Q: The target is an NTP pyrophosphohydrolase MazG putative catalytic core domain-containing protein from Pseudomonadota.

Target sequence: MTDPKFIELIEAATKEAEKAMLKFPQPNYVLLKIAEEAGEVVKEGVHCSEGRGDYKNLKTEITQVIAMLYRLHQEGDQTIGLEPIKNF

Starting antibody Fv: VH: EVQLVQSGAEVKKPGESLKISCQAFGYTSIYHMDEWIRQMPGQGLEWIGLIVPVLSLTNYNENFKGQATLSADKSSSTAYLQWSSLKASDTAMYFCARSELDEGRGPVLQYWGQGTMVTVSS VL: DVVMTQTPLSLPVTPGEPASISCTSGQSVQNKYGVNFLHWYLQKPGQSPKLLIYKASNRESGVPDRFSGSGSGTDFTLKISRVEAEDVGVYFCSQSIKPPRTFGQGTKLEIK

Co-folded model of the target and the binder:
Amino acid sequence: MTDPKFIELIEAATKEAEKAMLKFPQPNYVLLKIAEEAGEVVKEGVHCSEGRGDYKNLKTEITQVIAMLYRLHQEGDQTIGLEPIKNF
Amino acid sequence: EVQLVQSGAEVKKPGESLKISCQAFGYTSIYHMDEWIRQMPGQGLEWIGLIVPVLSLTNYNENFKGQATLSADKSSSTAYLQWSSLKASDTAMYFCARSELDEGRGPVLQYWGQGTMVTVSS
Amino acid sequence: DVVMTQTPLSLPVTPGEPASISCTSGQSVQNKYGVNFLHWYLQKPGQSPKLLIYKASNRESGVPDRFSGSGSGTDFTLKISRVEAEDVGVYFCSQSIKPPRTFGQGTKLEIK
Repeated sequence: MTDPKFIELIEAATKEAEKAMLKFPQPNYVLLKIAEEAGEVVKEGVHCSEGRGDYKNLKTEITQVIAMLYRLHQEGDQTIGLEPIKNF
Repeated sequence: EVQLVQSGAEVKKPGESLKISCQAFGYTSIYHMDEWIRQMPGQGLEWIGLIVPVLSLTNYNENFKGQATLSADKSSSTAYLQWSSLKASDTAMYFCARSELDEGRGPVLQYWGQGTMVTVSS
Repeated sequence: DVVMTQTPLSLPVTPGEPASISCTSGQSVQNKYGVNFLHWYLQKPGQSPKLLIYKASNRESGVPDRFSGSGSGTDFTLKISRVEAEDVGVYFCSQSIKPPRTFGQGTKLEIK
């Protein structure tokens, strides 16, 4: 069964991605931005496990990673000629 | 602000290999692309390829596949260009350049090293 | 590859006079949102290239406002409203719409 809280997070991420695609049009750093956002998830996750993080911030970072993955799916990464993943 | 410092000029014979370095100073982010461009004497600029160190990703100009190899050492913030089996026609000034992650500006060559002159002669 | 062609290749200018450099691409450097991925670099004598203008018309930080870029699609212009002695060097246009990056042949600006 799909968790409704996770569905809400995916929907929020999709909206963020659509704003970014207009504001920061391709060619632009899609793969590199994915790496940056994934690093933020790891950093905040470690902070939370050490009792000094904030789970609200961790959810925000997760949302940003999903947003960039959606963007990769829709547009690819034109700085390196990577086609939209949705085409396959 | 980022400064890129390249290794010194080299004189080589045909058939020898080359390894030049590009070290970044003042930078605080691992999220960047490093690119290499050469300028042959009296001629324009020719793109060799790029490396994204955090992704271990390289992309090469087709003209230089099999000759150029890009690598990086993240711990020392240093990128490398290696060139196998040099020819006299590879005599050029070799530049490294960097774009840092800035979605507003996009992928432009914001910072450039000072260049490394490579002379290939008998 | 996207071929970039500059004119003129040599540009002698009297100090205080305007200068104009043309850049033409073999195919559009404009993306589907109308953004032009065309950039201008200046290589002063004995130095490496330095970014002047990005995305056709945006001045990089620290670049004097006497420099301006314009154009769209395949035809672009760099203008210097009043040339100064420090503006001497070779100007390159470059595209980043499609790998590999390509550059114009360069325009050498000199003081007469």

A: Every structure and outcome here is a computed prediction, and none is a measurement.

Q: With each chain numbered sequentially, what does heavy-chain Leu101Ile/Glu103Asp do?

A: It comes out far behind the starting design in the prediction. In the starting CDR-H3, Leu101 rests against target Tyr29, Lys33 and Glu36. Heavy-chain Glu103 touches target Phe24, forms a salt bridge with Lys33 and makes a backbone hydrogen bond to Asn28. The variant cannot be placed reliably on the target. A shorter acid or an earlier branch in the side chain might spoil the fit, but neither edit can be singled out.

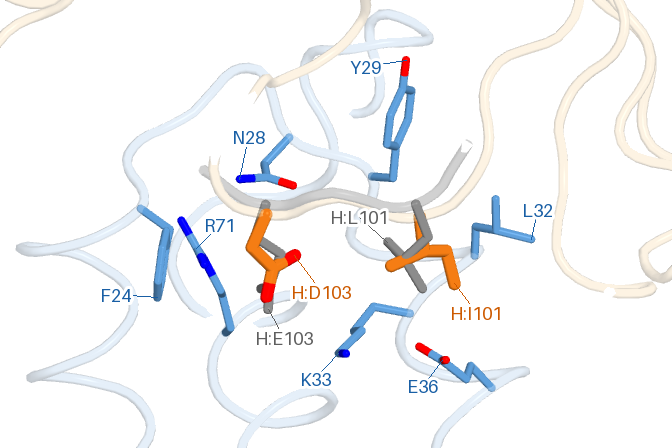
Heavy-chain Leu101Ile/Glu103Asp, with old side chains gray, new ones orange and target residues, including Tyr29, Lys33 and Glu36, blue. Throughout, dashed lines are the polar contacts of just the one model drawn; the description keeps to bonds found in a majority of the models.

Q: What about heavy-chain Glu100Arg?

A: It is predicted to be harmless but no help, so the starting design remains the current lead. Glu100 makes a backbone hydrogen bond to target Tyr29, which arginine only grazes. Heavy-chain Ser99 trades its hydrogen bond to that tyrosine for packing, and light-chain Pro99 leaves target Ile80. Tolerance of a charge reversal suggests that charge matters little here.

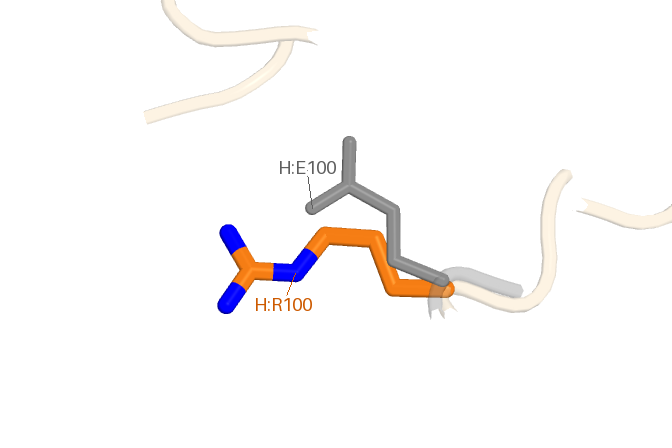
Close-up of heavy-chain Glu100Arg.

Q: And heavy-chain Ser99Gly/Pro107Leu?

A: The pair comes out about level and is not kept. Glycine gives up serine's hydrogen bond to target Tyr29, while leucine takes over proline's contacts with target Pro27, Tyr29 and Thr79. Backbone hydrogen bonds to target Asn28 and Tyr29 also disappear. The contacts do not explain why these losses cost so little.

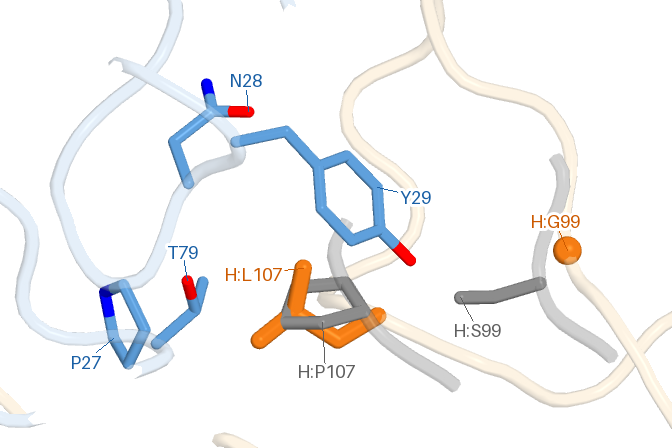
Heavy-chain Ser99Gly/Pro107Leu beside target Pro27, Asn28, Tyr29 and Thr79.

Q: How does heavy-chain Leu57Phe, in CDR-H2, fare?

A: It comes out ahead in the prediction and becomes the current lead. Both side chains lie against Ile80 in a target loop, but the broad aromatic ring may cover this hydrophobic residue better. Nearby, heavy-chain Val52 gains contact with target Leu32, although heavy-chain Pro107 loses target Pro27 and light-chain Pro99 loses target Ile80.

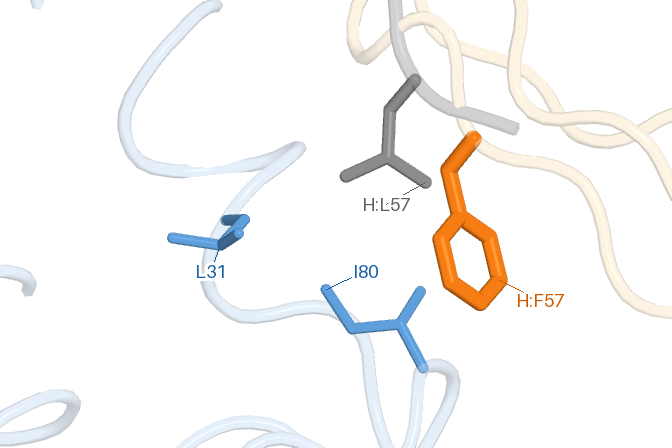
Heavy-chain Leu57Phe with target Leu31 and Ile80.

Q: What happens with heavy-chain Val108Ala plus light-chain Asn31Ser?

A: Together they are predicted to be very harmful. In the current lead, heavy-chain Val108 only brushes target Tyr29, and Asn31 in CDR-L1 hydrogen-bonds to the backbone of target Gln26. No dependable model of the new complex emerges. Losing that bond could matter, or valine could be supporting the shape of CDR-H3; this trial cannot separate the two.

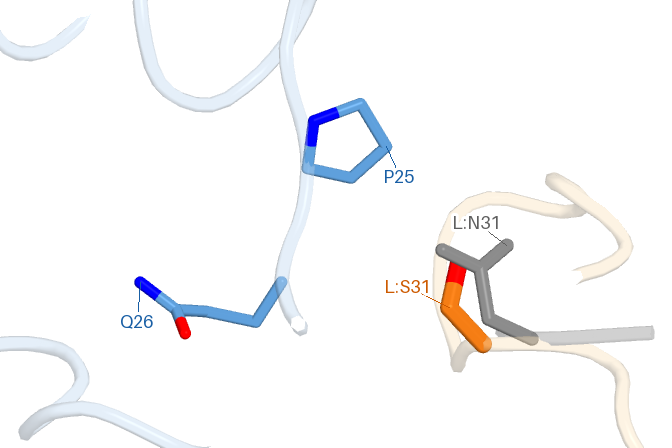
Light-chain Asn31Ser near target Pro25 and Gln26.

Q: And heavy-chain Gly104Arg plus light-chain Asn31Ser?

A: This pairing is predicted to be helpful, and both edits carry forward. Arginine, like the glycine before it, only skims target Phe24. Serine loses the hydrogen bond and lightly touches target Pro25 and Gln26, so the contacts offer no clear reason for the gain. The bond appears dispensable, which casts suspicion on heavy-chain Val108Ala in the previous trial, unless arginine is compensating here.

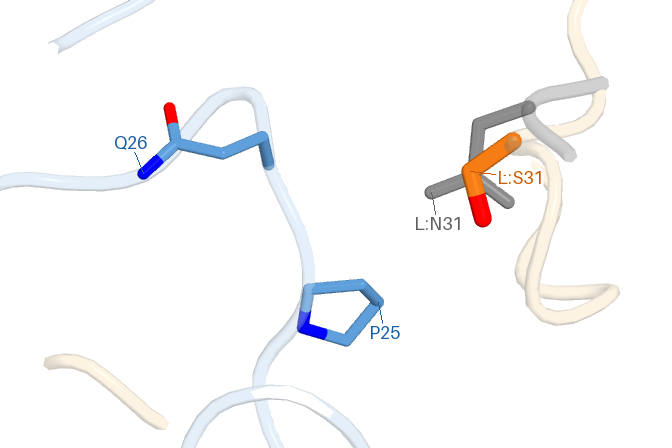
Light-chain Asn31Ser alongside target Pro25 and Gln26.

Q: What does light-chain Phe37Ile do?

A: It falls behind the current lead in the prediction. This CDR-L1 phenylalanine lies across Gln26 and Pro27 in a target loop, whereas isoleucine keeps only Pro27. A flat ring probably covers that stretch better than a smaller, branched side chain.

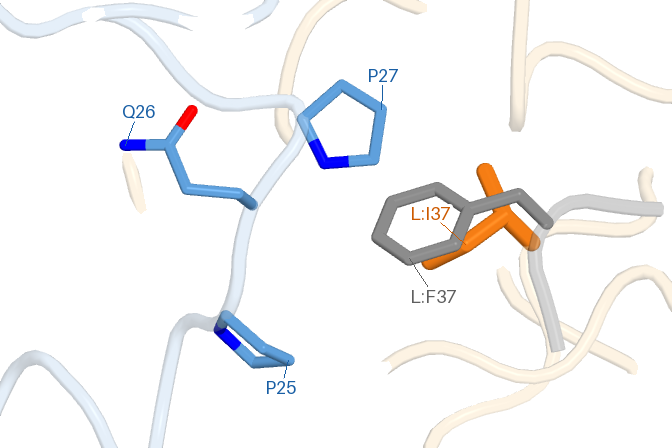
Light-chain Phe37Ile with target Pro25, Gln26 and Pro27.

Q: How about heavy-chain Tyr31Ser/Glu103Ile?

A: The prediction puts it far behind. Tyr31, in CDR-H1, spans Leu32, Ala35 and Glu36 on a target helix. Heavy-chain Glu103 contacts target Phe24 and Lys33 and has its backbone bond to Asn28. The variant has no trustworthy placement. Serine would cover much less helix, and isoleucine, branched close to the backbone, might strain CDR-H3, so either could be responsible.

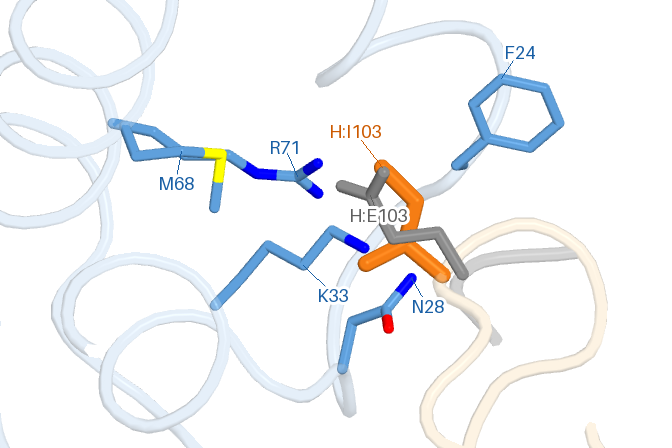
Heavy-chain Glu103Ile among target Phe24, Asn28, Lys33, Met68 and Arg71.

Q: What comes of heavy-chain Arg104Asn with light-chain Phe37Leu?

A: That combination is predicted to be very harmful. Asparagine sits more closely against target Phe24 than arginine does. Leucine, however, keeps target Pro27 without Gln26, and light-chain Ile97 loses its own contact with Pro27. The resemblance to light-chain Phe37Ile suggests that the missing ring contributes, though the heavy-chain edit may add to the damage.

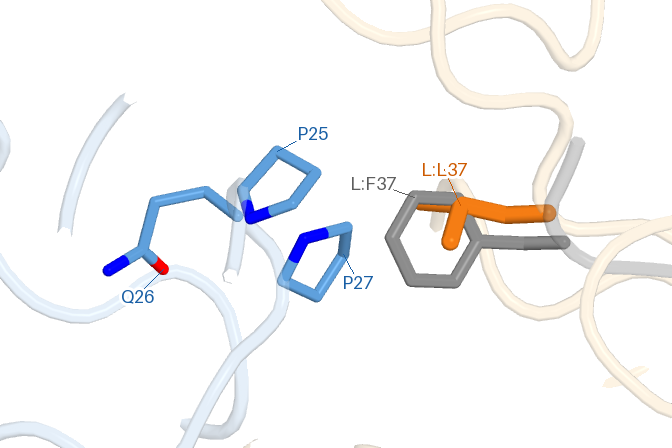
Light-chain Phe37Leu beside target Pro25, Gln26 and Pro27.

Q: And heavy-chain Tyr31Asp?

A: It comes out behind in the prediction. Where tyrosine covers target Leu32, Ala35 and Glu36, aspartate hardly reaches the first two. Heavy-chain Val54 loses target Leu32, and hydrogen bonds to target Tyr29 go, although a backbone bond to Lys33 and a contact with Pro27 appear. A short acid plausibly suits neither the helix's hydrophobic patch nor the negative charge of target Glu36.

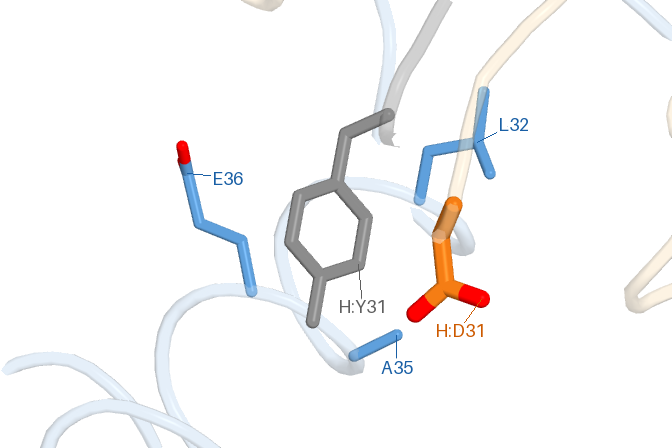
Heavy-chain Tyr31Asp with target Leu32, Ala35 and Glu36.

Q: What is the outcome for heavy-chain Met33Ile/Glu103Leu?

A: The pair comes out ahead in the prediction and joins the current lead. Met33, in CDR-H1, only grazes target Tyr29 and Thr79, while isoleucine settles against Tyr29 and Leu32. Heavy-chain Leu103 keeps the backbone bond to target Asn28 and the contact with Lys33, exchanging Phe24 for packing against Asn28, Tyr29 and Met68. Heavy-chain Ser99 and Glu100 lose their hydrogen bonds to target Tyr29. Added hydrophobic contact may outweigh that loss, but neither edit alone can be credited.

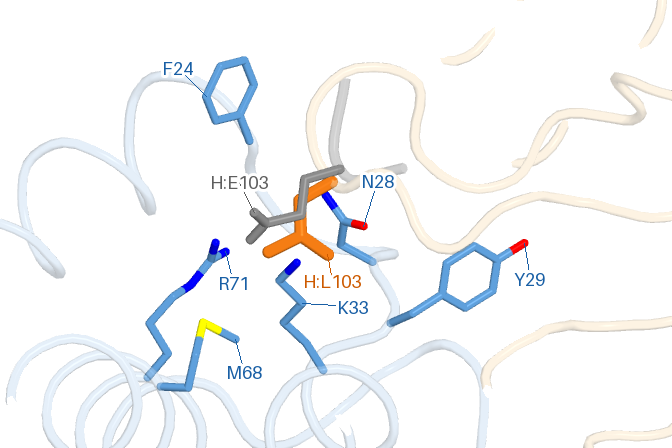
Heavy-chain Glu103Leu among target Phe24, Asn28, Tyr29, Lys33 and Met68.

Q: How does light-chain Ser96Phe, in CDR-L3, do?

A: It is predicted to be harmful. Serine has only a glancing contact with target Pro27, and the much larger ring merely brushes Pro27 and Thr79. Heavy-chain Leu103 gains target Phe24, while heavy-chain Leu55 loses target Leu32. The bulk may shift neighbouring loops without adding useful packing of its own.

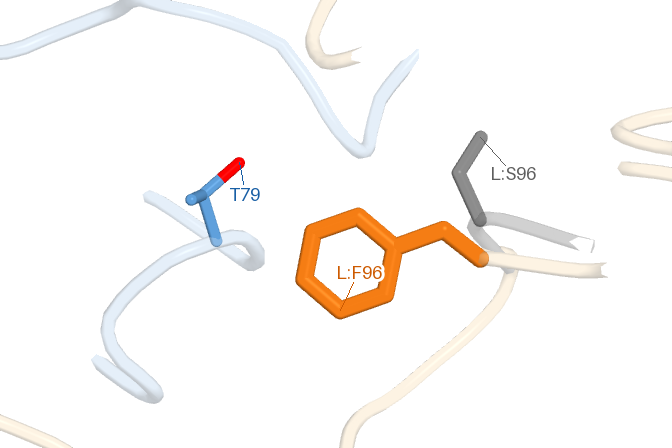
Light-chain Ser96Phe near target Thr79.

Q: What about the reversion, heavy-chain Phe57Leu?

A: It lands behind the current lead in the prediction. Leucine still meets target Ile80, but contacts vanish between heavy-chain Val54 and target Leu32, heavy-chain Leu103 and target Tyr29, and light-chain Ser31 and target Pro25. Heavy-chain Leu103 does pick up target Phe24. Phenylalanine is now favored in two backgrounds, perhaps because it helps seat the wider interface.

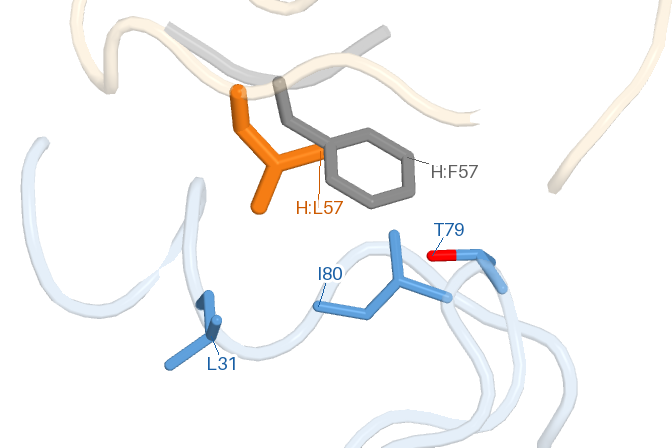
Heavy-chain Phe57Leu with target Leu31, Thr79 and Ile80.

Q: And heavy-chain Tyr31Arg/Pro107Ala?

A: This variant comes out far behind in the prediction. It removes both the ring lying on target Leu32, Ala35 and Glu36 and the proline against target Tyr29, and its position on the target is too uncertain to read new contacts. Arginine may be a poor substitute for an aromatic surface, and alanine may loosen CDR-H3, but their shares are unknown.

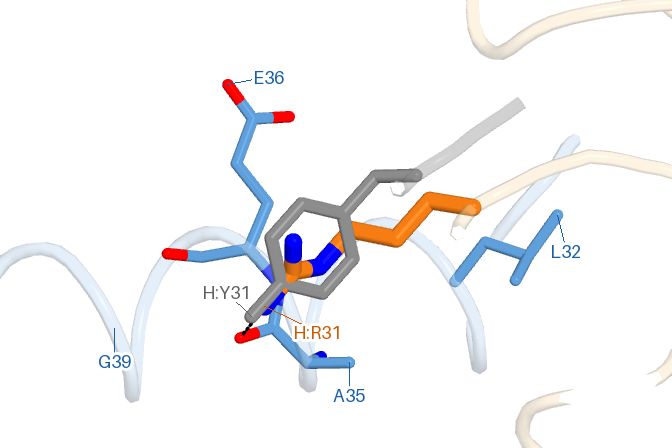
Heavy-chain Tyr31Arg beside target Leu32, Ala35, Glu36 and Gly39.

Q: What does heavy-chain Ile33Ser do?

A: It is predicted to be helpful and is kept. Isoleucine touches target Tyr29 and Leu32, and serine retains only Tyr29. Heavy-chain Ser99 now both packs against and hydrogen-bonds to that tyrosine, while heavy-chain Leu103 lets go of it. A small polar residue may leave the tyrosine room to settle. The lead evidently does not depend on isoleucine here.

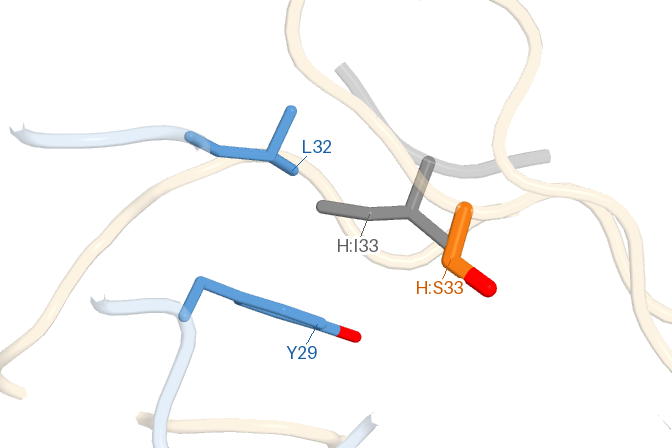
Heavy-chain Ile33Ser with target Tyr29 and Leu32.

Q: How about heavy-chain Phe57Asp?

A: The prediction leaves it far behind the current lead. The ring against target Ile80 is gone, and no reliable arrangement of the complex is found. A short, charged side chain likely offers too little hydrophobic surface and is costly to bury beside isoleucine.

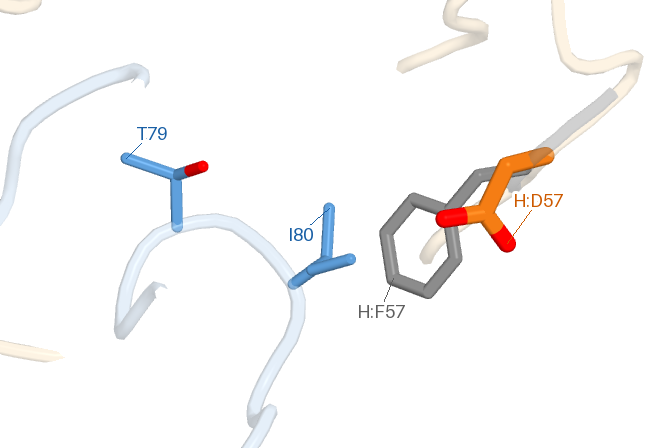
Heavy-chain Phe57Asp, overlaid on the earlier design's pose, near target Thr79 and Ile80.

Q: Which design is best overall?

A: It carries heavy-chain Met33Ser/Leu57Phe/Glu103Leu/Gly104Arg and light-chain Asn31Ser. It comes out far ahead of the start in the prediction, with a confidently modelled interface.

Final sequence: VH: EVQLVQSGAEVKKPGESLKISCQAFGYTSIYHSDEWIRQMPGQGLEWIGLIVPVLSFTNYNENFKGQATLSADKSSSTAYLQWSSLKASDTAMYFCARSELDLRRGPVLQYWGQGTMVTVSS VL: DVVMTQTPLSLPVTPGEPASISCTSGQSVQSKYGVNFLHWYLQKPGQSPKLLIYKASNRESGVPDRFSGSGSGTDFTLKISRVEAEDVGVYFCSQSIKPPRTFGQGTKLEIK

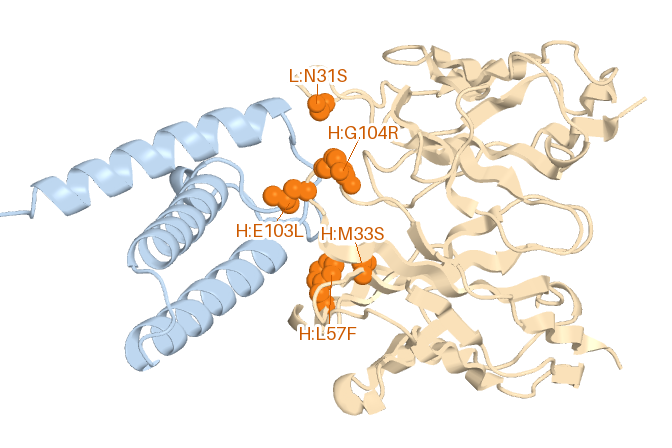
The whole final complex, with the target pale blue, the binder pale orange and side chains that differ from the start as orange spheres.

Q: So what does this target want from a binder?

A: The predictions favor three aromatic side chains, each supported by a single-edit comparison: heavy-chain Tyr31 on the target helix at Leu32, Ala35 and Glu36, heavy-chain Phe57 on target Ile80, and light-chain Phe37 across target Pro25 to Pro27.

Around target Tyr29, they prefer a small serine to isoleucine at heavy-chain position 33, alongside heavy-chain Ser99, Leu101 and Pro107. Hydrophobic heavy-chain Leu103 reaches target Asn28, Lys33 and Met68, though it is favored only as part of a pair, as are heavy-chain Arg104 and light-chain Ser31. In the final model, heavy-chain Val52, Val54 and Leu55 also gather on target Leu32, and light-chain Tyr33 and Val35 on target Pro25, but no trial varies them.

The predictions disfavor charged residues in place of heavy-chain Tyr31 or Phe57, smaller aliphatic residues in place of either key phenylalanine, and a bulky ring at light-chain position 96. Even conservative CDR-H3 edits deserve caution, since heavy-chain Leu101Ile/Glu103Asp preserves the chemistry of both positions and is still predicted to be very harmful.